Client: What is the target, and how does the starting design sit on it?

Consultant: The target is a Tat pathway signal protein from Caulobacterales: MTSRRSLLILAAALAAAPPLARAEEQKKKGGGLTYLQLQTLSATVLRGDGRRGVMTVEVGVDIPNNGLRARAQISQPRLRAAYVQALQTYASGLGPGAPPDADYISRMLQTETDHVLGGPGGKLLLGTILIN

Client: And the starting design, a 93-residue minibinder, is: DERASIVEAVNTKELIEDLIEFLKEILKKDKPPKKSDKRRLKEFIKRFKRLAEEAKDKGIFQWIVSNIKELDTPSSIEFFLNQLEKLIERLEQ

Here is the predicted structure of the unmutated complex.
Amino acid sequence: MTSRRSLLILAAALAAAPPLARAEEQKKKGGGLTYLQLQTLSATVLRGDGRRGVMTVEVGVDIPNNGLRARAQISQPRLRAAYVQALQTYASGLGPGAPPDADYISRMLQTETDHVLGGPGGKLLLGTILIN
Amino acid sequence: DERASIVEAVNTKELIEDLIEFLKEILKKDKPPKKSDKRRLKEFIKRFKRLAEEAKDKGIFQWIVSNIKELDTPSSIEFFLNQLEKLIERLEQ
């Protein structure tokens, strides 16, 4: 008797879940959408055996100010270009098999963020660093 | 050395899960971390550094420690939490 109602409720919940979750998030949002996620950064490194590897870095930028964030969205190609260039320079100086220095990478990319944005106001968020 | 890699993966996963649970508690408050939260986060730093001493790939631990030091806002916590959850999914595969 209740299984047909259970299936309909489940289907409706699945179909409606993303819109309902989004609506609730909008009502509660005071600033939860203030960071920008950038595309994964890549650079070539030397592995411990001397073979080439790829270092990938996930990056976001938290920009609480609405006007600066809108300008940063327009400037994302410039941000990405600066980050890729800085990361490639860093990776080129990294010894074979040397672990990446997350604190240094974070400060380096923060410097590039400030340069592209024309001042402070964007905080670099450093995601996972992997070498493959 | 497969044995060491298995132990490292299990211990790392457990500690990341503990951190995720704690970060979710902070995020529910929808406020910056308090001083008491920051003291607990420093204890996480010590535990991750301890695991890193035995690890072949120290980059994950350096990244985690670097992020813990920089958790100032709900947005920074949410970003880090999302990255940790992605990491757990990879460890489970």

Consultant: Its third and fourth helices lie against the target's strands and a neighboring helix. Binder Trp63 and Phe79 cover the strand around target Gly127, while binder Lys69, Glu70 and Asp72 form salt bridges with target Asp103 and Lys123. Every structure and outcome here is computed, not measured.

Client: What does changing the binder's glutamine 62 to alanine do?

Consultant: It is predicted to be beneficial, giving a new baseline. This third-helix glutamine only grazes target residues 99 to 102, and alanine brushes just Ala102. Binder Trp63 trades two hydrogen bonds for packing on target Ile129, so trimming may let the helix settle differently.

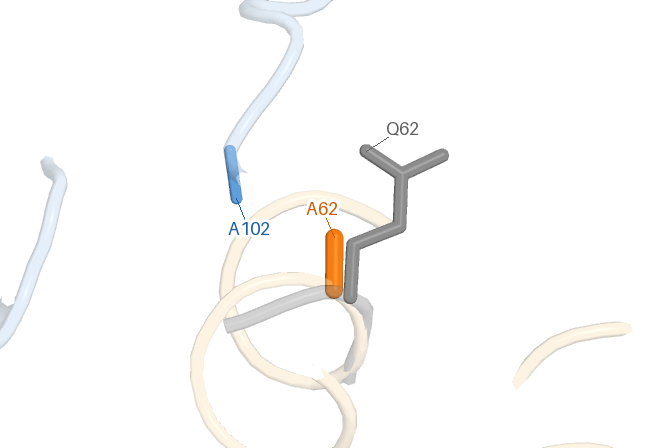
Glutamine 62 to alanine beside target Ala102, with old side chains gray, new ones orange and target residues blue. Here and below, any dashes link polar atoms that lie close in one sampled model; the text counts only contacts that most of the models share.

Client: And phenylalanine 79 to lysine?

Consultant: Computed binding goes down sharply, with no reliable pose. From the fourth helix, the ring covers target Tyr35, Val59, Gly60 and Leu125 to Gly127. A flexible, charged chain probably suits that largely nonpolar patch poorly.

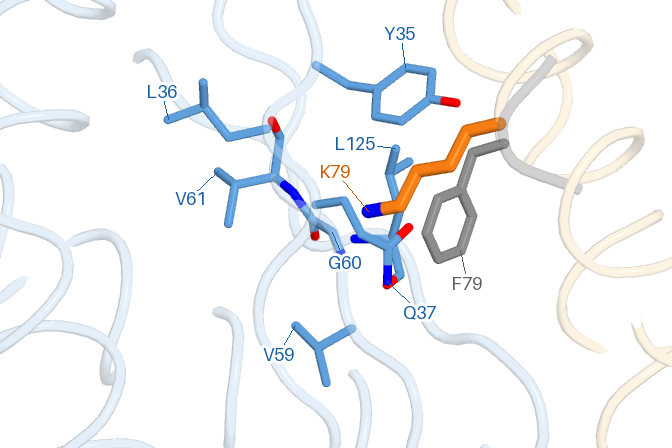
Phenylalanine 79 to lysine near target Tyr35, Val59 and Leu125.

Client: Glycine 59 to threonine, with tryptophan 63 to alanine?

Consultant: The pair is predicted to strengthen binding and joins the baseline. On the third helix, Thr59 reaches target Pro100 and Ile129, where glycine had no steady contact. Ala63 keeps Ile129 but gives up target Gly127 and Thr128. Redistributing bulk may improve the fit, though neither replacement is isolated.

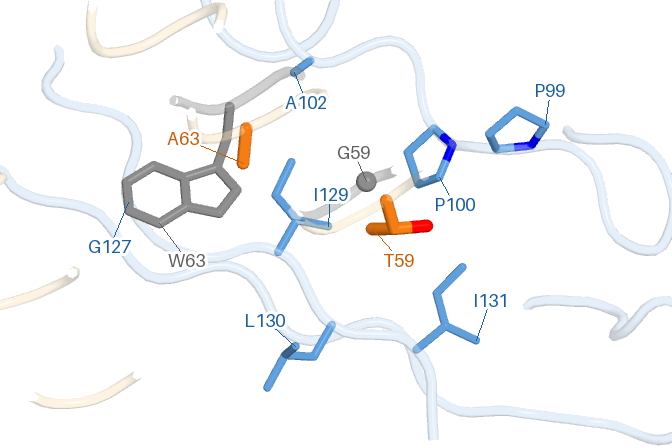
Glycine 59 to threonine and tryptophan 63 to alanine near target Pro100, Gly127 and Ile129.

Client: Isoleucine 60 to proline?

Consultant: Computed binding goes up, so proline stays. Both residues rest on target Leu130, leaving the gain unexplained by contacts. Proline's rigidity may suit this early part of the third helix.

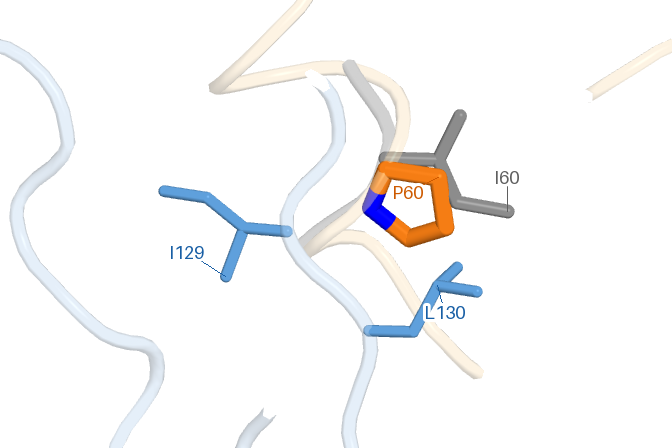
Isoleucine 60 to proline beside target Ile129 and Leu130.

Client: Lysine 46 to glutamate, serine 66 to threonine and phenylalanine 80 to leucine?

Consultant: This variant is predicted to diminish binding and is dropped. On the third helix, Thr66 keeps serine's contacts with target Ala102 and Asp103 and adds Leu126. Positions 46 and 80 have no steady target contact, so the interface doesn't explain the loss.

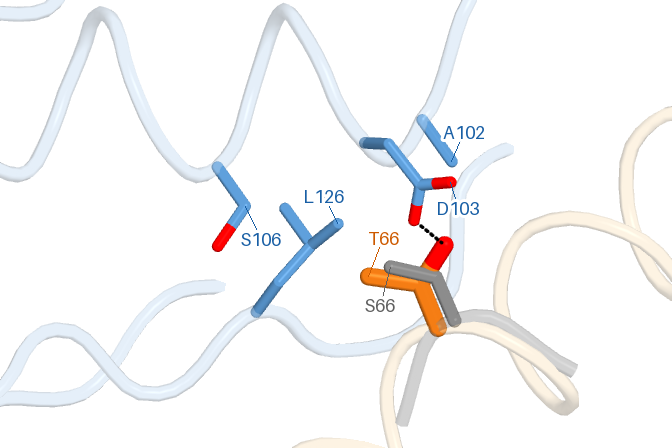
Serine 66 to threonine near target Ala102, Asp103 and Leu126.

Client: Arginine 90 to asparagine?

Consultant: It is predicted to weaken binding, so arginine stays. Late in the fourth helix, Arg90 lies against target Leu130 and hydrogen-bonds to Asn132. Asparagine does neither, probably for lack of reach.

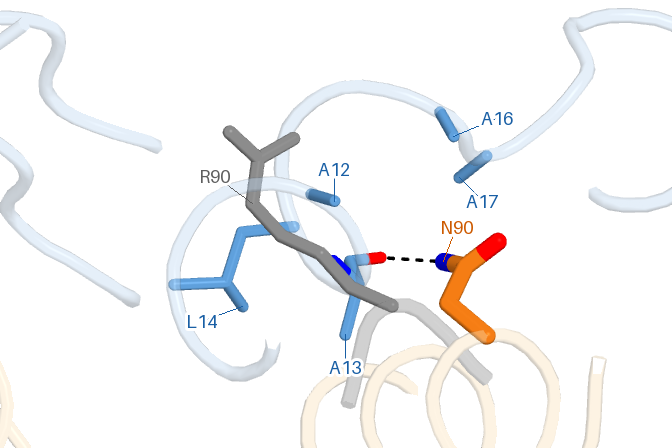
Arginine 90 to asparagine, with target Ala12, Ala13, Leu14, Ala16 and Ala17.

Client: Proline 60 to asparagine, aspartate 72 to glutamate and arginine 90 to valine?

Consultant: Together they are predicted to be strongly deleterious. Asn60 swaps packing on target Leu130 for a hydrogen bond to Ile129's backbone. Val90 keeps Leu130 but loses target Asn132. The salt bridges from binder loop residue 72 to target Lys123 and from binder Lys69 to target Asp103 both disappear. Any of these losses could contribute, and the baseline stands.

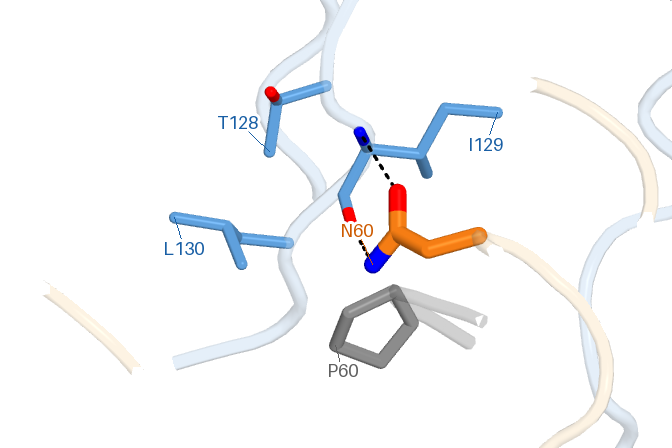
Proline 60 to asparagine beside target Thr128, Ile129 and Leu130.

Client: Arginine 39 to lysine, leucine 41 to isoleucine and glutamate 78 to glutamine?

Consultant: The set is predicted to be neutral and isn't kept. Positions 39 and 41, on the second helix, make no lasting target contact. On the fourth, Gln78 retains target Leu33 but loses Tyr35, suggesting that this charge is dispensable.

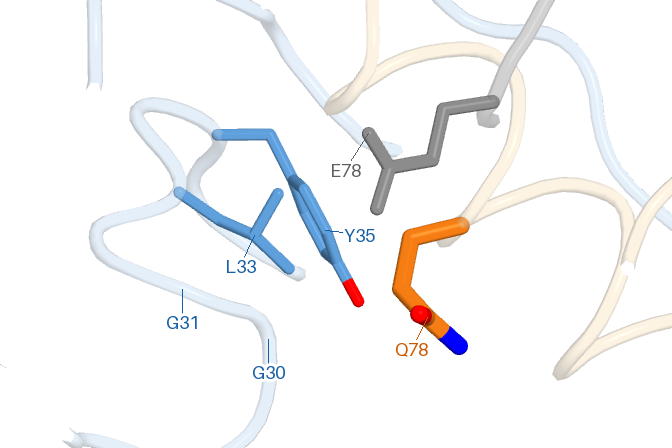
Glutamate 78 to glutamine near target Leu33 and Tyr35.

Client: Phenylalanine 79 to valine?

Consultant: Computed binding drops steeply, and no dependable pose emerges. Valine is nonpolar but probably too short to span the target surface between Tyr35 and Leu125. Phenylalanine stays.

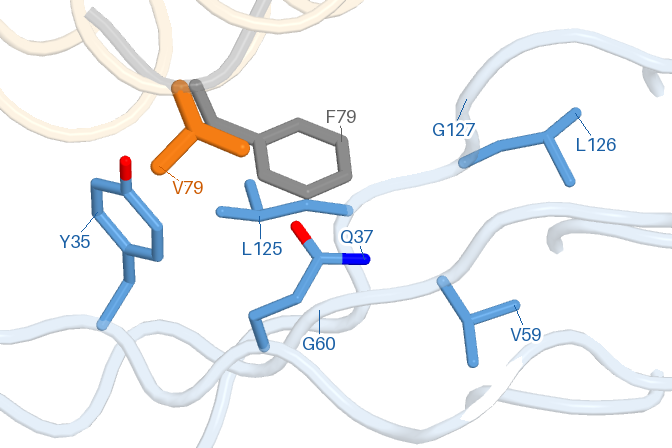
Phenylalanine 79 to valine near target Tyr35, Val59 and Leu125.

Client: Serine 66 to threonine by itself?

Consultant: Computed binding is about the same, so the baseline holds. The extra methyl group brings contact with target Leu126, the pose shifts, and binder Glu70 hydrogen-bonds to target Ser106. The earlier loss with Thr66 therefore probably involves its companion replacements.

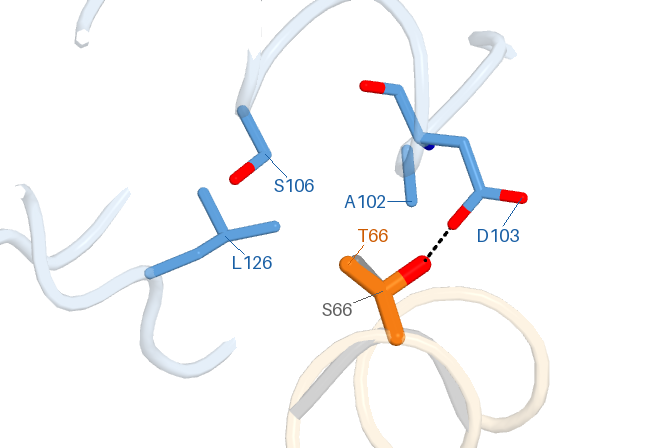
Serine 66 to threonine near target Asp103, Ser106 and Leu126.

Client: Phenylalanine 79 to methionine?

Consultant: It is predicted to diminish binding greatly, leaving the pose uncertain, and is discarded. Even a long nonpolar chain doesn't substitute. A flat ring seems to matter, perhaps because target Gly60 and Gly127 leave backbone exposed for it to lie on.

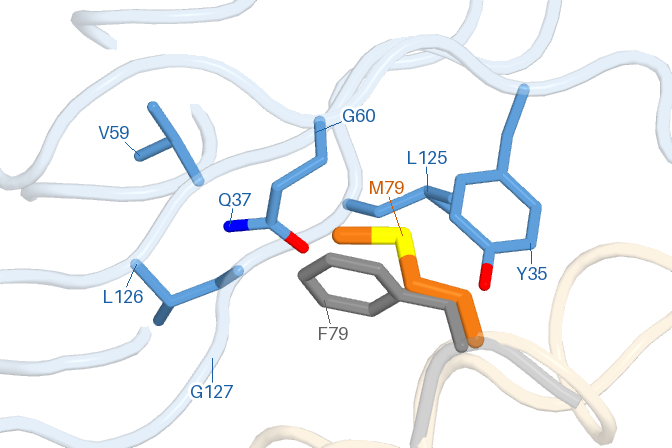
Phenylalanine 79 to methionine near target Tyr35, Gly60 and Gly127.

Client: Arginine 39 to lysine alone?

Consultant: It is predicted to be neutral and isn't adopted. The positive charge remains, and neither residue engages the target.

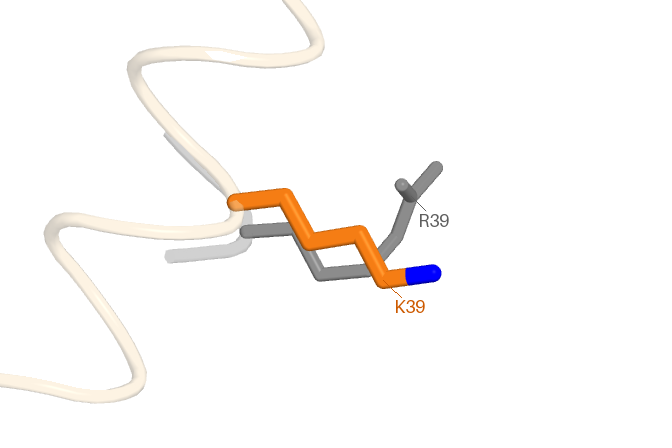
Arginine 39 to lysine, with no target residue close enough to draw.

Client: Serine 75 to methionine, glutamate 78 to methionine and phenylalanine 79 to threonine?

Consultant: Computed binding falls a long way, without a credible pose, so none is kept. In the baseline, Ser75 hydrogen-bonds to target Thr34 and Glu78 rests on target Leu33 and Tyr35. Removing the ring at 79 could suffice, so the methionines can't be judged.

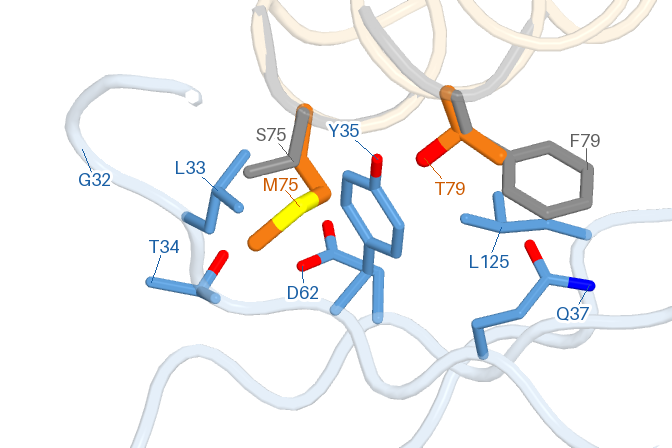
Serine 75 to methionine and phenylalanine 79 to threonine near target Thr34, Tyr35 and Leu125.

Client: Lysine 34 to aspartate, serine 66 to threonine and isoleucine 88 to leucine?

Consultant: This variant is predicted to boost binding and becomes the baseline. Thr66 again adds target Leu126, but is neutral alone. Binder positions 34, in a loop, and 88, in the fourth helix, have no steady target contact, so any contribution from them is presumably indirect.

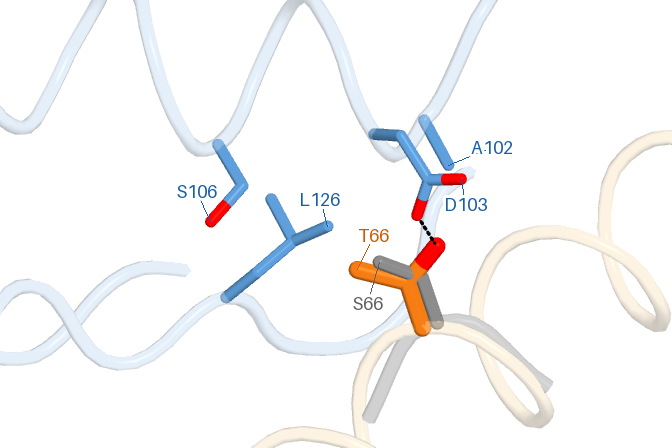
Serine 66 to threonine beside target Ala102, Asp103 and Leu126.

Client: Alanine 62 to valine, with asparagine 67 to glutamate?

Consultant: The pair is predicted to weaken binding severely, gives no trustworthy pose and is left out. Third-helix Asn67 hydrogen-bonds to the backbone of target Leu126 and Gly127. Glutamate could put a charge against carbonyl oxygens there, or valine could crowd target Ala102.

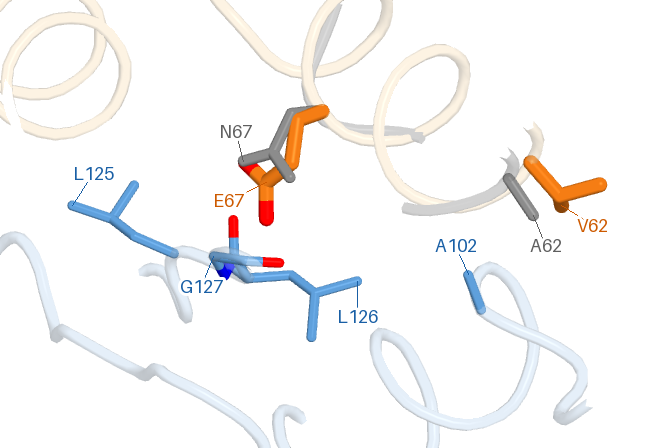
Alanine 62 to valine and asparagine 67 to glutamate near target Ala102, Leu126 and Gly127.

Client: Threonine 66 to phenylalanine, aspartate 72 to serine and phenylalanine 79 to glutamate?

Consultant: They are predicted to be highly deleterious, with no settled pose, and the baseline remains. Phe66 lacks the hydroxyl that bonds to target Asp103, Ser72 cannot form a salt bridge with target Lys123, and Glu79 replaces the ring with a charge. That last change might alone explain it.

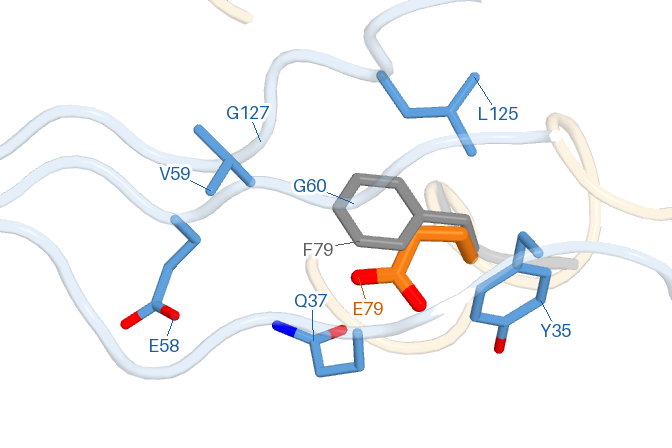
Phenylalanine 79 to glutamate near target Tyr35, Glu58 and Leu125.

Client: Proline 60 to alanine, asparagine 67 to threonine and glutamate 70 to tyrosine?

Consultant: Computed binding goes down, and the variant is dropped. Ala60 only skims target Leu130. Thr67 keeps the hydrogen bond to target Leu126 but loses Gly127. Tyr70 loses target Ser106 while its backbone still holds Lys123. Looser packing or tyrosine's bulk may be responsible.

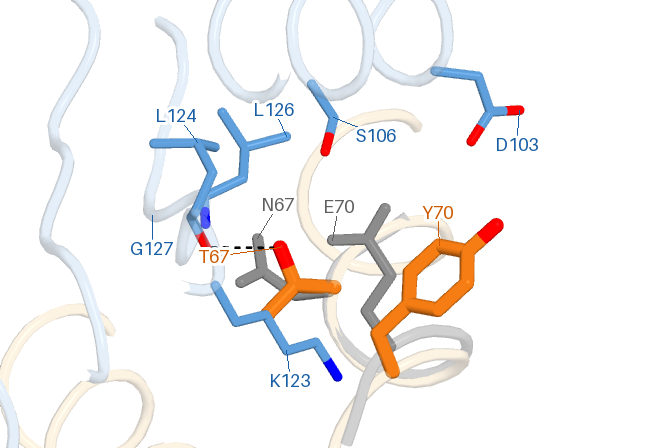
Asparagine 67 to threonine and glutamate 70 to tyrosine near target Ser106, Lys123 and Leu126.

Client: Lysine 42 to asparagine, asparagine 67 to alanine and glutamate 70 to serine?

Consultant: These are predicted to be beneficial and are carried forward. Position 42 makes no steady target contact. Ala67 gives up its hydrogen bonds, and Ser70 keeps only its backbone bond to target Lys123, so the lost bonds appear dispensable. Binder Ala63 and Thr66 gain packing on target Thr128 and Asp103, respectively. Smaller side chains may let the helix sit closer, though none is isolated.

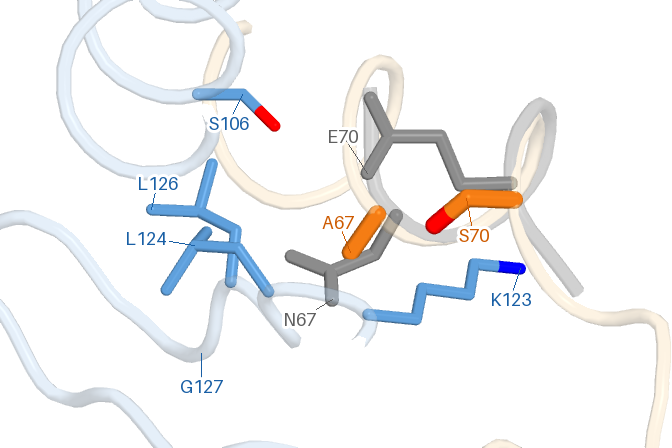
Asparagine 67 to alanine and glutamate 70 to serine near target Ser106, Lys123 and Leu126.

Client: Which design is best overall?

Consultant: That last variant, predicted to bind far better than the start, with a confidently modelled interface: DERASIVEAVNTKELIEDLIEFLKEILKKDKPPDKSDKRRLNEFIKRFKRLAEEAKDKTPFAAIVTAIKSLDTPSSIEFFLNQLEKLLERLEQ

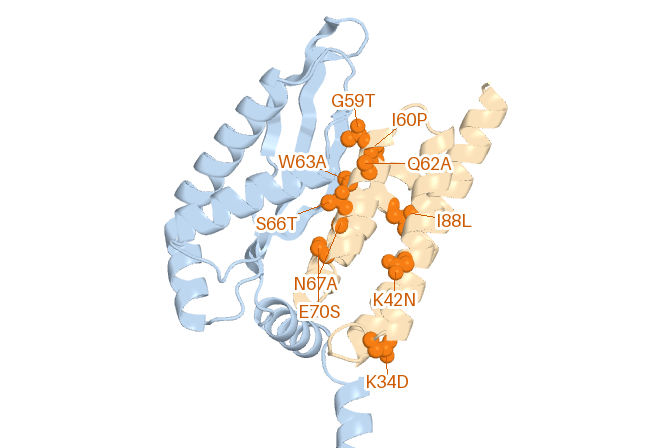
The final complex, with the target pale blue, the binder pale orange and side chains that differ from the start as orange spheres.

Client: So what does this target want from a binder?

Consultant: Above all, the predictions favor phenylalanine at binder position 79, over target Tyr35, Val59, Gly60, Leu125 and Gly127. They favor a compact third-helix face: Thr59, Pro60 and Ala63 against target Ile129 and Leu130, alanine at 62, and small residues at 67 and 70, although several of these arrive in combination.

Around that core, the best models keep a small hydroxyl side chain at binder 66 and Lys69 for target Asp103, binder Asp72 for target Lys123, and binder Ser75, Asn82 and Gln83 for hydrogen bonds to target Thr34, Tyr35 and Gln37. They argue against charged or nonaromatic residues at 79, shortening Arg90 to asparagine and, less certainly, adding bulk or charge at 62 and 67.